# A minibinder on the aromatic face of a methyltransferase-domain protein

The surface covered by our binder was mostly helical, with a tryptophan-rich stretch on one side, a patch built around phenylalanines on the other, and charged residues along the rim. It belonged to a methyltransferase type 12 domain-containing protein from Lecanorineae.

Here is the target: MTANIEATENKPLLPEKAARIQATETYSHWLLTVYDWWVLGVVTTDAWRCPTTSYLLPFFRKRASLKHLDIGVGTGYYLSNADFPPEATVTLVDLNANSLETAAARLGREGTRTVLQDIFEPLPKNLGNFDSISLFYLMHCLPGSVEQKCQIFGHLKERLNDGGCVYGTTILGAGVEHNFFGRAILTLGNSKGVFTNRNDSEAGFENALKVYFEEVELELQGTVLMFKCSKPKIA

The binder had 85 residues and laid a beta sheet across those helices. It began as: MADLDFYVEDESLTDNEYKVVYRKKDGDYTFVSVIILVKNDDDDDTVDLYIKPYVYDEDGNVLEELTIPDEIEGGFDDFVASRRR

Backbone model:
């Protein structure tokens, strides 16, 4: 009950911080296992009506190429199921160090590079350029309007090799019909700040992406938008 | 690997309660998520929603239980009809 605040200086509470970090690491191991099943299996199928193995995984595989960058790596599900050839190089970017560690381990490739970074900031130049850049289930978590979210493509478009593409998937909050389950999950996700997609629409993404790319291909399955962008605009 | 497969069934149908259960067994663990809708006694135009994901060990003990209660707009009968389509 009694707090021992005898220090007169603003010193961090090291024991409390260390305990929080340790608890987070222990708690996350099997929650990540449940995540694949609940989020990518149950919710994506019955709420978003876009079964992962029928639509999203094939979409990932078809575009993944020899110099690949994955942004927002989640549990590494797509990476571990992409069947990258031995000569491919894979680079991972995420804000969460535990996600990067999990995805890299699950991918199991020597030479995989991990970058702990906010994607709103340009990537280090020493990473080079990429043939394919994937953003699966990321955009609906980014802050701001679709226009503001898509500002990340201002620097990402500069990292494509000739003939390369940026591609990804996101859950729309506007301009689509959600079933009851989808409305419930969408409402909960937005109220908790896990989603920031109430106004994310297909038209909004089409307009915003065309600012950065000459070719924008969109496909809607259920409430999930699949996008592929190529031929970055130089202006 | 098709580890994202699941079995789904609607387990109870009453005038006031509707339940959907998703299941998958993965090695020593069983993943279960239960969605329960309860007709709101005070407001026929809303339902109480509960989402209860569980993880069971091989002996049937619950390793994790979360309850996420909410109230959402929509009639109970409309939800039930949408599930049977």
């Amino acid at each position: 009950m009694t707090a021992n605040i005898e220090a007169t200086e603003n010193k961090p509470l090291l024991p409390e911080k260390a305990a929080r970090i340790q608890a987070t690491e222990t708690y996350s191991h099997w929650l990540l296992t449940v995540y694949d099943w609940w989020v990518l299996g149950v919710v994506t199928t019955d709420a978003w009506r876009c079964p992962t193995t029928s639509y999203l995984l094939p979409f990932f595989r078809k575009r993944a190429s020899l110099k690949h960058l994955d942004i927002g790596v989640g549990t590494g599900y797509y990476l571990s199921n992409a069947d990258f050839p031995p000569e491919a190089t894979v680079t991972l970017v995420d804000l969460n160090a535990n996600s990067l560690e999990t995805a890299a381990a699950r991918l199991g490739r020597e030479g995989t590079r991990t970058v702990l970074q906010d994607i709103f900031e340009p990537l280090p130049k020493n990473l080079g350029n990429f043939d394919s850049i994937s953003l699966f289930y990321l955009m609906h978590c980014l802050p701001g309007s679709v226009e503001q979210k898509c500002q990340i493509f201002g620097h990402l478009k500069e990292r494509l090799n000739d003939g390369g593409c940026v591609y990804g998937t996101t859950i729309l909050g506007a301009g689509v019909e959600h079933n009851f389950f989808g409305r419930a999950i969408l409402t909960l996700g937005n109220s908790k700040g896990v989603f920031t997609n109430r106004n994310d629409s297909e038209a909004g993404f089409e307009n915003a992406l065309k600012v950065y790319f000459e070719e924008v291909e969109l496909e809607l399955q259920g409430t999930v938008l699949m996008f592929k962008c190529s031929k970055p605009k130089i202006a | 690997m098709a580890d994202l497969d699941f079995y789904v069934e609607d387990e109870s149908l009453t005038d006031n309660e509707y339940k959907v259960v998703y299941r998958k067994k993965d090695g020593d663990y069983t993943f279960v998520s239960v969605i329960i809708l309860v007709k709101n006694d005070d407001d026929d135009d809303t339902v109480d929603l509960y989402i209860k994901p569980y993880v069971y060990d091989e002996d049937g003990n619950v390793l994790e239980e979360l309850t996420i209660p909410d109230e959402i707009e929509g009639g109970f009968d409309d939800f039930v009809a949408s599930r049977r389509r």

Nothing here was measured in an experiment; both structures and binding effects were computed. A script chose the substitutions, and each trial was built on and compared with the best design so far, which I'll call the reference.

## The sheet and the phenylalanine patch

The first trial paired Y22N with F31Y. Binding-wise, this variant was predicted to be severely impaired. In the reference, binder Tyr22 on the second strand lay against target Trp37, Val42 and Phe181 and hydrogen-bonded to Asp46. Binder Phe31, a strand over, covered target Thr33, Val34 and Trp37. The variant could not be placed reliably. Asparagine may have been too short, or the new hydroxyl awkward to bury.

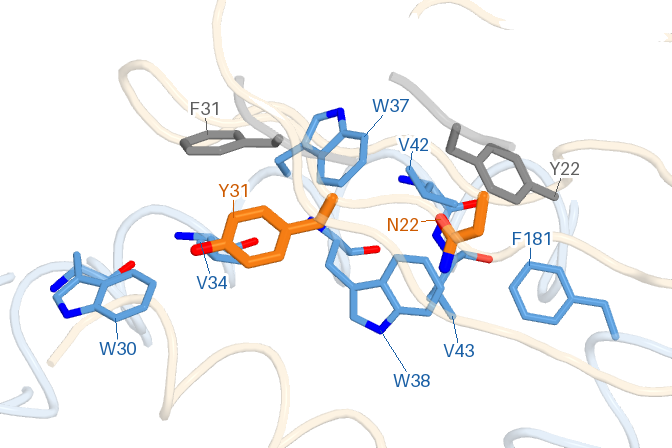
Y22N and F31Y on the reference pose, with old side chains gray, new ones orange, and target residues, including Trp37, Val42 and Phe181, blue. In every panel, a dashed line is a polar contact in that particular model; the text goes by what most predictions agree on, which may be fewer bonds.

The thing to know about K24I, L37F and L66F is that together they left the predicted interaction about the same. Binder Ile24 touched target Trp37 as the lysine had, and binder position 66 still had no steady partner. Binder Phe37 kept target Phe180 and added Ala184. But the pose shifted, and binder Phe6, Tyr22 and Ser33 lost target Trp37, so gains and losses may have cancelled.

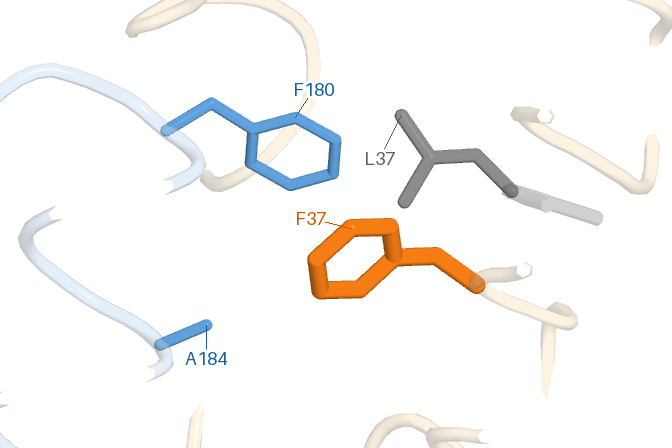
L37F beside target Phe180 and Ala184.

F79Y, made alone, left the design a much stronger predicted binder. Phe79, in the binder's helix, had rested on target Phe180; tyrosine also reached Arg183 and Ala184. The pose adjusted, bringing binder Tyr18 onto target Phe180 and binder Asp70 into a salt bridge with target Lys192. A ring with a polar tip plausibly suited this border between oily and charged surface. The variant became the reference.

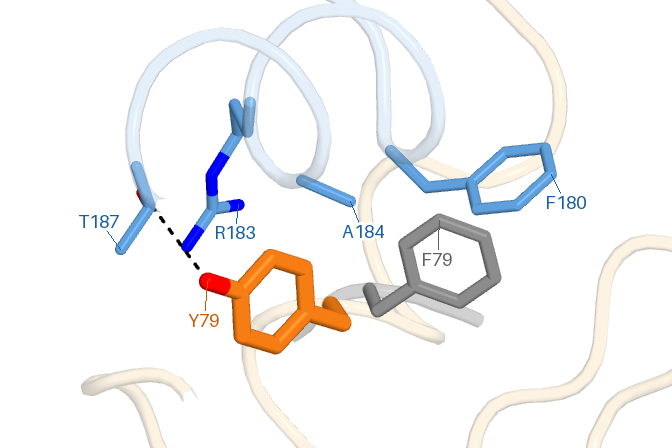
F79Y with target Phe180, Arg183, Ala184 and Thr187, the old binder overlaid on the new pose.

## The edges of the sheet

Where F6Y, R23Q and P53A were made, predicted affinity fell sharply. Binder Phe6, on the first strand, had fitted against target Trp37, Gly41, Val42, Thr45 and Asp46. Binder Arg23 had only grazed the target, and Pro53 had no lasting contact. No dependable complex emerged. Perhaps the hollow over the glycine had no room for a hydroxyl, although the other substitutions could also have been responsible.

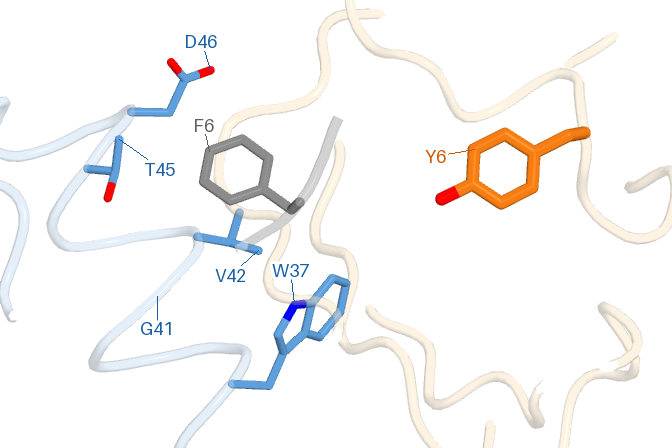
F6Y on the reference pose, among target Trp37, Gly41, Val42, Thr45 and Asp46.

With V62Q and T67R swapped in, the design ended up a far weaker binder in the prediction. Neither binder Val62, in a loop, nor Thr67, on the fifth strand, had steadily touched the target, and the variant's placement was uncertain. The contacts did not explain this loss.

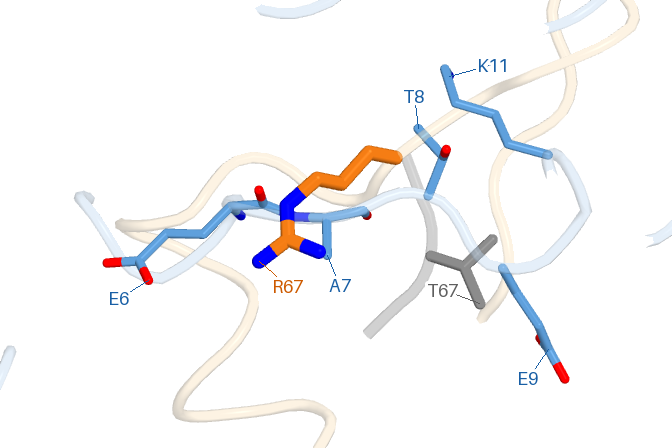
T67R on the reference pose, with target Glu6, Glu9 and Lys11.

Binding-wise, the variant with L4I, K52L and E73I was modelled as heavily impaired. Binder Leu4, in the opening loop, had nestled among target Asp36, Leu40, Thr52 and Tyr77, while binder Lys52 and Glu73 made little or no contact. There was no trustworthy new pose to inspect. Isoleucine branches nearer the backbone and may have fitted poorly, but making two charged positions oily could also have hurt.

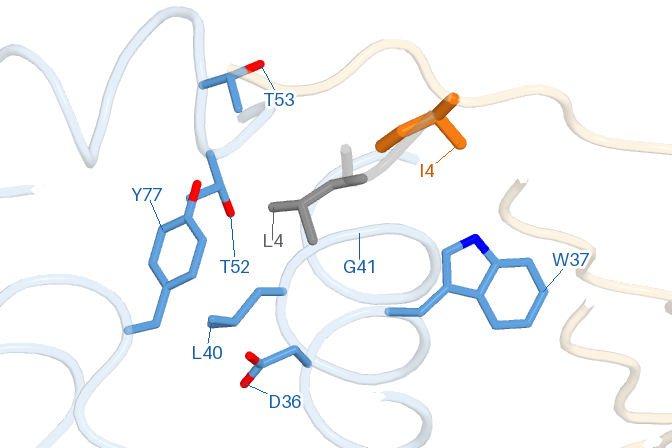
L4I on the reference pose, with target Asp36, Leu40, Thr52 and Tyr77.

The thing to know about R23A with I68V is that it greatly weakened the computed interaction. Binder position 23 brushed target Trp37 before and after, and binder position 68 had no steady partner either way. The pose moved and binder Val55 lost target Val34, which hardly accounted for so large a drop.

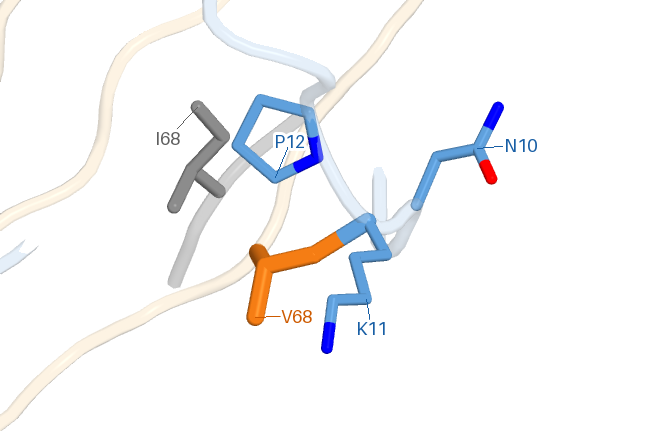
I68V with target Asn10, Lys11 and Pro12, the old binder overlaid on the new pose.

P53R and E64L left the design a stronger predicted binder. Neither old residue had held a steady contact. Now binder Arg53, on the fourth strand, lay against target Val34 and Trp38, and binder Leu64, on the fifth, met target Leu31 and Val34. Covering more of this hydrophobic helix probably helped, though I can't divide the credit. Both substitutions joined F79Y in the reference.

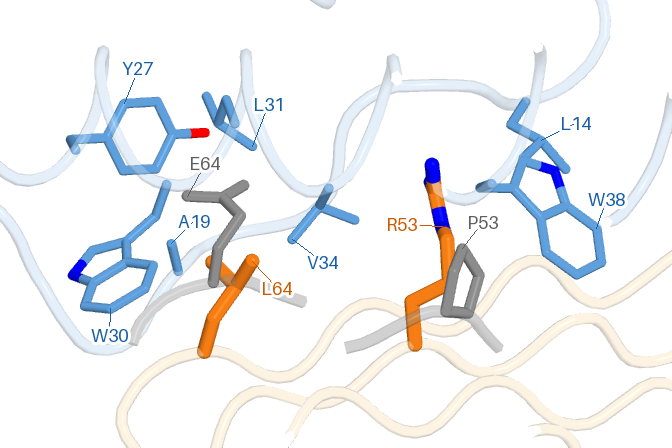
P53R and E64L with target residues including Leu31, Val34 and Trp38.

## The binder's tail and the central tyrosine

Where L64E and S82T were made, predicted affinity was roughly preserved. Binder Glu64 traded target Leu31 and Val34 for packing and a hydrogen bond with Tyr27. Binder Thr82 kept serine's hydrogen bonds to the backbone of target Phe180 but lost the one to Arg183, while binder Arg85 gained bonds to target His178 and Asn179. These exchanges seemed to balance, and the reference stayed.

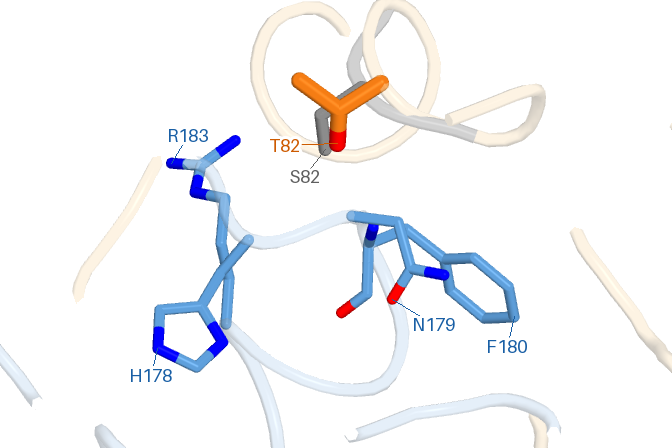
S82T beside target His178, Asn179, Phe180 and Arg183.

With Y22L, L49M and R83L swapped in, the design ended up far weaker in modelled binding. It adopted a different pose. Binder Leu22 touched target Phe180 and Phe181, giving up Trp37, Val42 and the hydrogen bond to Asp46. Binder Met49 lacked leucine's contact with target Leu188, and binder position 83 moved from target Phe180 to Arg183 and Ala184. Losing the tyrosine may have removed an anchor.

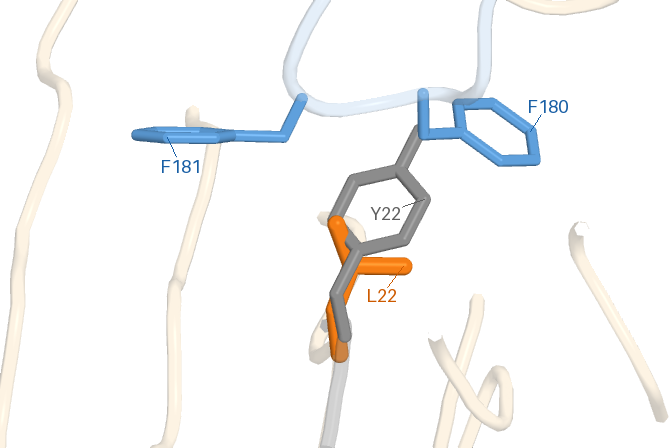
Y22L with target Phe180 and Phe181, the old binder overlaid on the new pose.

Binding-wise, the D5E and R85Q variant was predicted to be essentially unchanged. Binder position 5 hydrogen-bonded to target Trp37 through its backbone, which either acid could do, and binder Gln85 leaned on target Asn179 as arginine had. The variant was not kept.

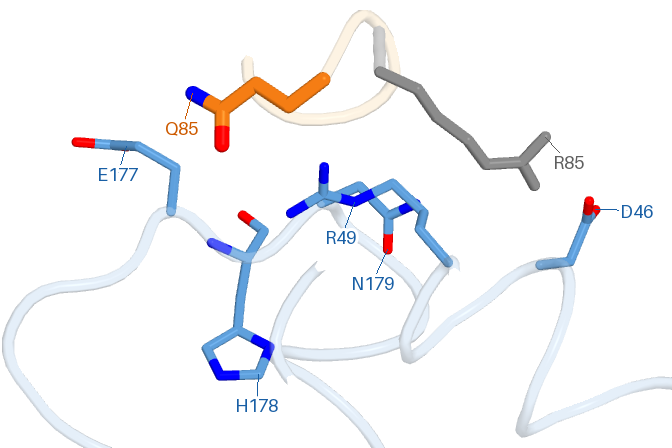
R85Q with target residues including His178 and Asn179.

The thing to know about Y22L, D78W and R83L is that they badly weakened the predicted interaction. In the reference, the backbone of binder Asp78 had bonded to target Arg183, and binder Arg83 had touched target Phe180. The variant found no convincing pose. Again, losing binder Tyr22 and its bond to target Asp46 accompanied a large drop, although R83L had also appeared in an earlier loss.

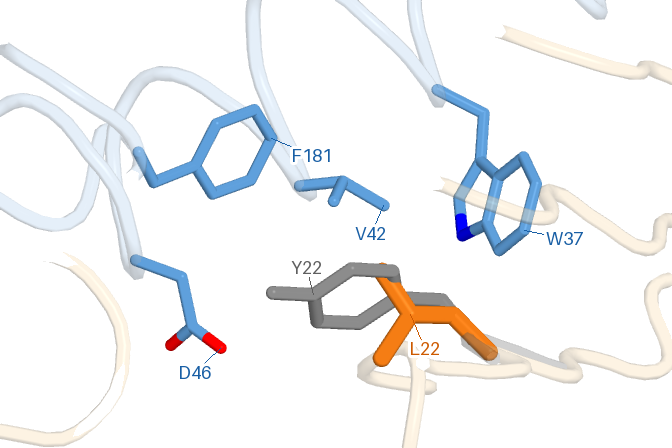
Y22L on the reference pose, with target Trp37, Val42, Asp46 and Phe181.

## The tryptophan-rich helix

F31W with I68Q left the design a much weaker predicted binder. Binder Phe31 had sat among target Trp30, Thr33, Val34 and Trp37, and a larger ring may have crowded them. Without a reliable pose, that remained a guess. Binder Ile68 had no steady contact, yet both trials replacing it fared badly, so it may have supported the binder's own fold.

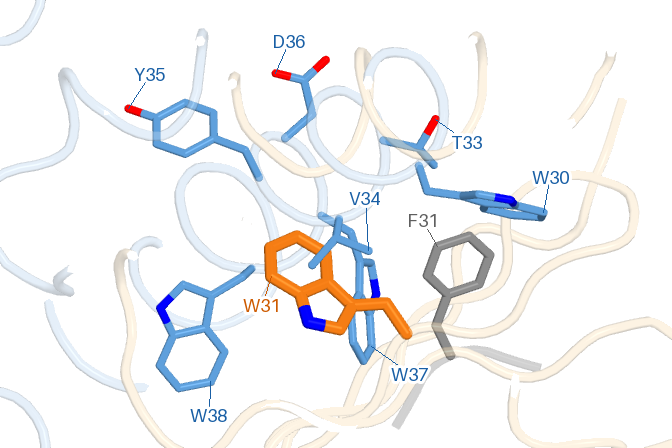
F31W on the reference pose, with target Trp30, Thr33, Val34 and Trp37.

Where V55L and L63F were made, computed affinity dropped steeply. Binder Leu55 still touched target Trp30, but binder Phe63 lost that ring and kept only target Ile21. Nearby, binder Ile51, Arg53 and Leu64 lost target Trp38, Val34 and Leu31, respectively. The extra bulk may have propped the sheet away from the helix.

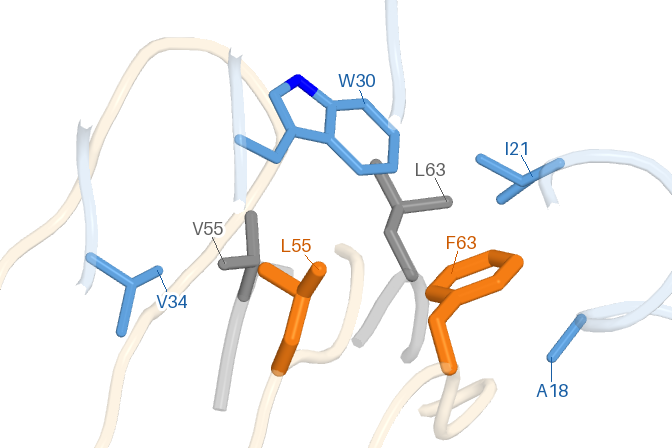
V55L and L63F with target Ala18, Ile21, Trp30 and Val34.

With R53I, S82T and R85Q swapped in, the design ended up a stronger predicted binder, and all three were kept. Binder Ile53 held target Trp38 while releasing Val34, and in the shifted pose binder Ser33 hydrogen-bonded to that tryptophan. Binder Thr82 kept its bonds to the backbone of target Phe180 but not the one to Arg183, and binder Gln85 let go of target Asn179. Since S82T and R85Q had each appeared in neutral trials, I suspect the isoleucine, which suits strands and aromatic neighbours, but no variant isolated it.

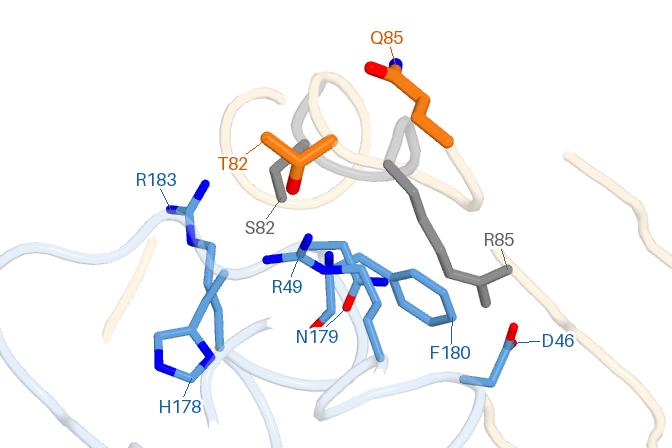
S82T and R85Q with target His178, Asn179, Phe180 and Arg183.

## The whole interface

That design was the best overall, predicted to bind far better than the start. Relative to the starting sequence it carried P53I, E64L, F79Y, S82T and R85Q.

Its sequence was: MADLDFYVEDESLTDNEYKVVYRKKDGDYTFVSVIILVKNDDDDDTVDLYIKIYVYDEDGNVLLELTIPDEIEGGFDDYVATRRQ

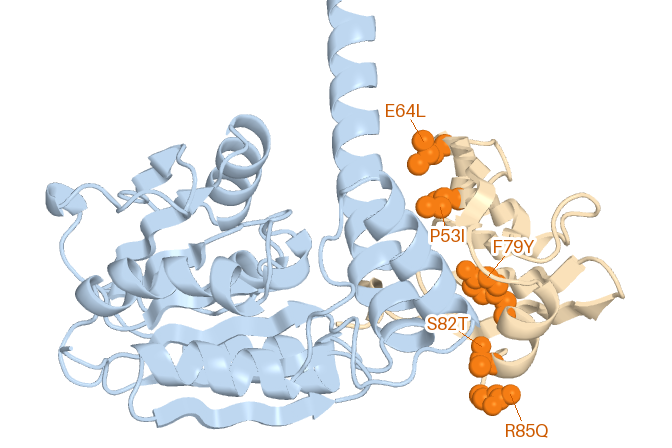
The final complex, with the target pale blue, the binder pale orange, and side chains that differ from the start as orange spheres.

So what did this target want? Along its tryptophan-rich helix, the predictions favored close hydrophobic packing from binder Leu4, Phe6 and Phe31, with aliphatic side chains at binder positions 51 and 53 against target Trp38, and at 55 and 63 against target Trp30. Where oily surface met charge, they favored tyrosine: binder Tyr22 by target Asp46, and binder Tyr79 by target Phe180 and Arg183, the only gain traced to a single substitution. Binder Leu49 and Ile72 covered target Ala184 and Leu188, binder Asp70 paired with target Lys192, and serine or threonine at binder position 82 held the backbone of target Phe180.

The predictions disfavored variants that shortened binder Tyr22, enlarged Phe6 or Phe31, or added bulk at 55 and 63, though each of those changes came with others. They also argued against treating positions without contacts as free to change, because some large predicted losses began there.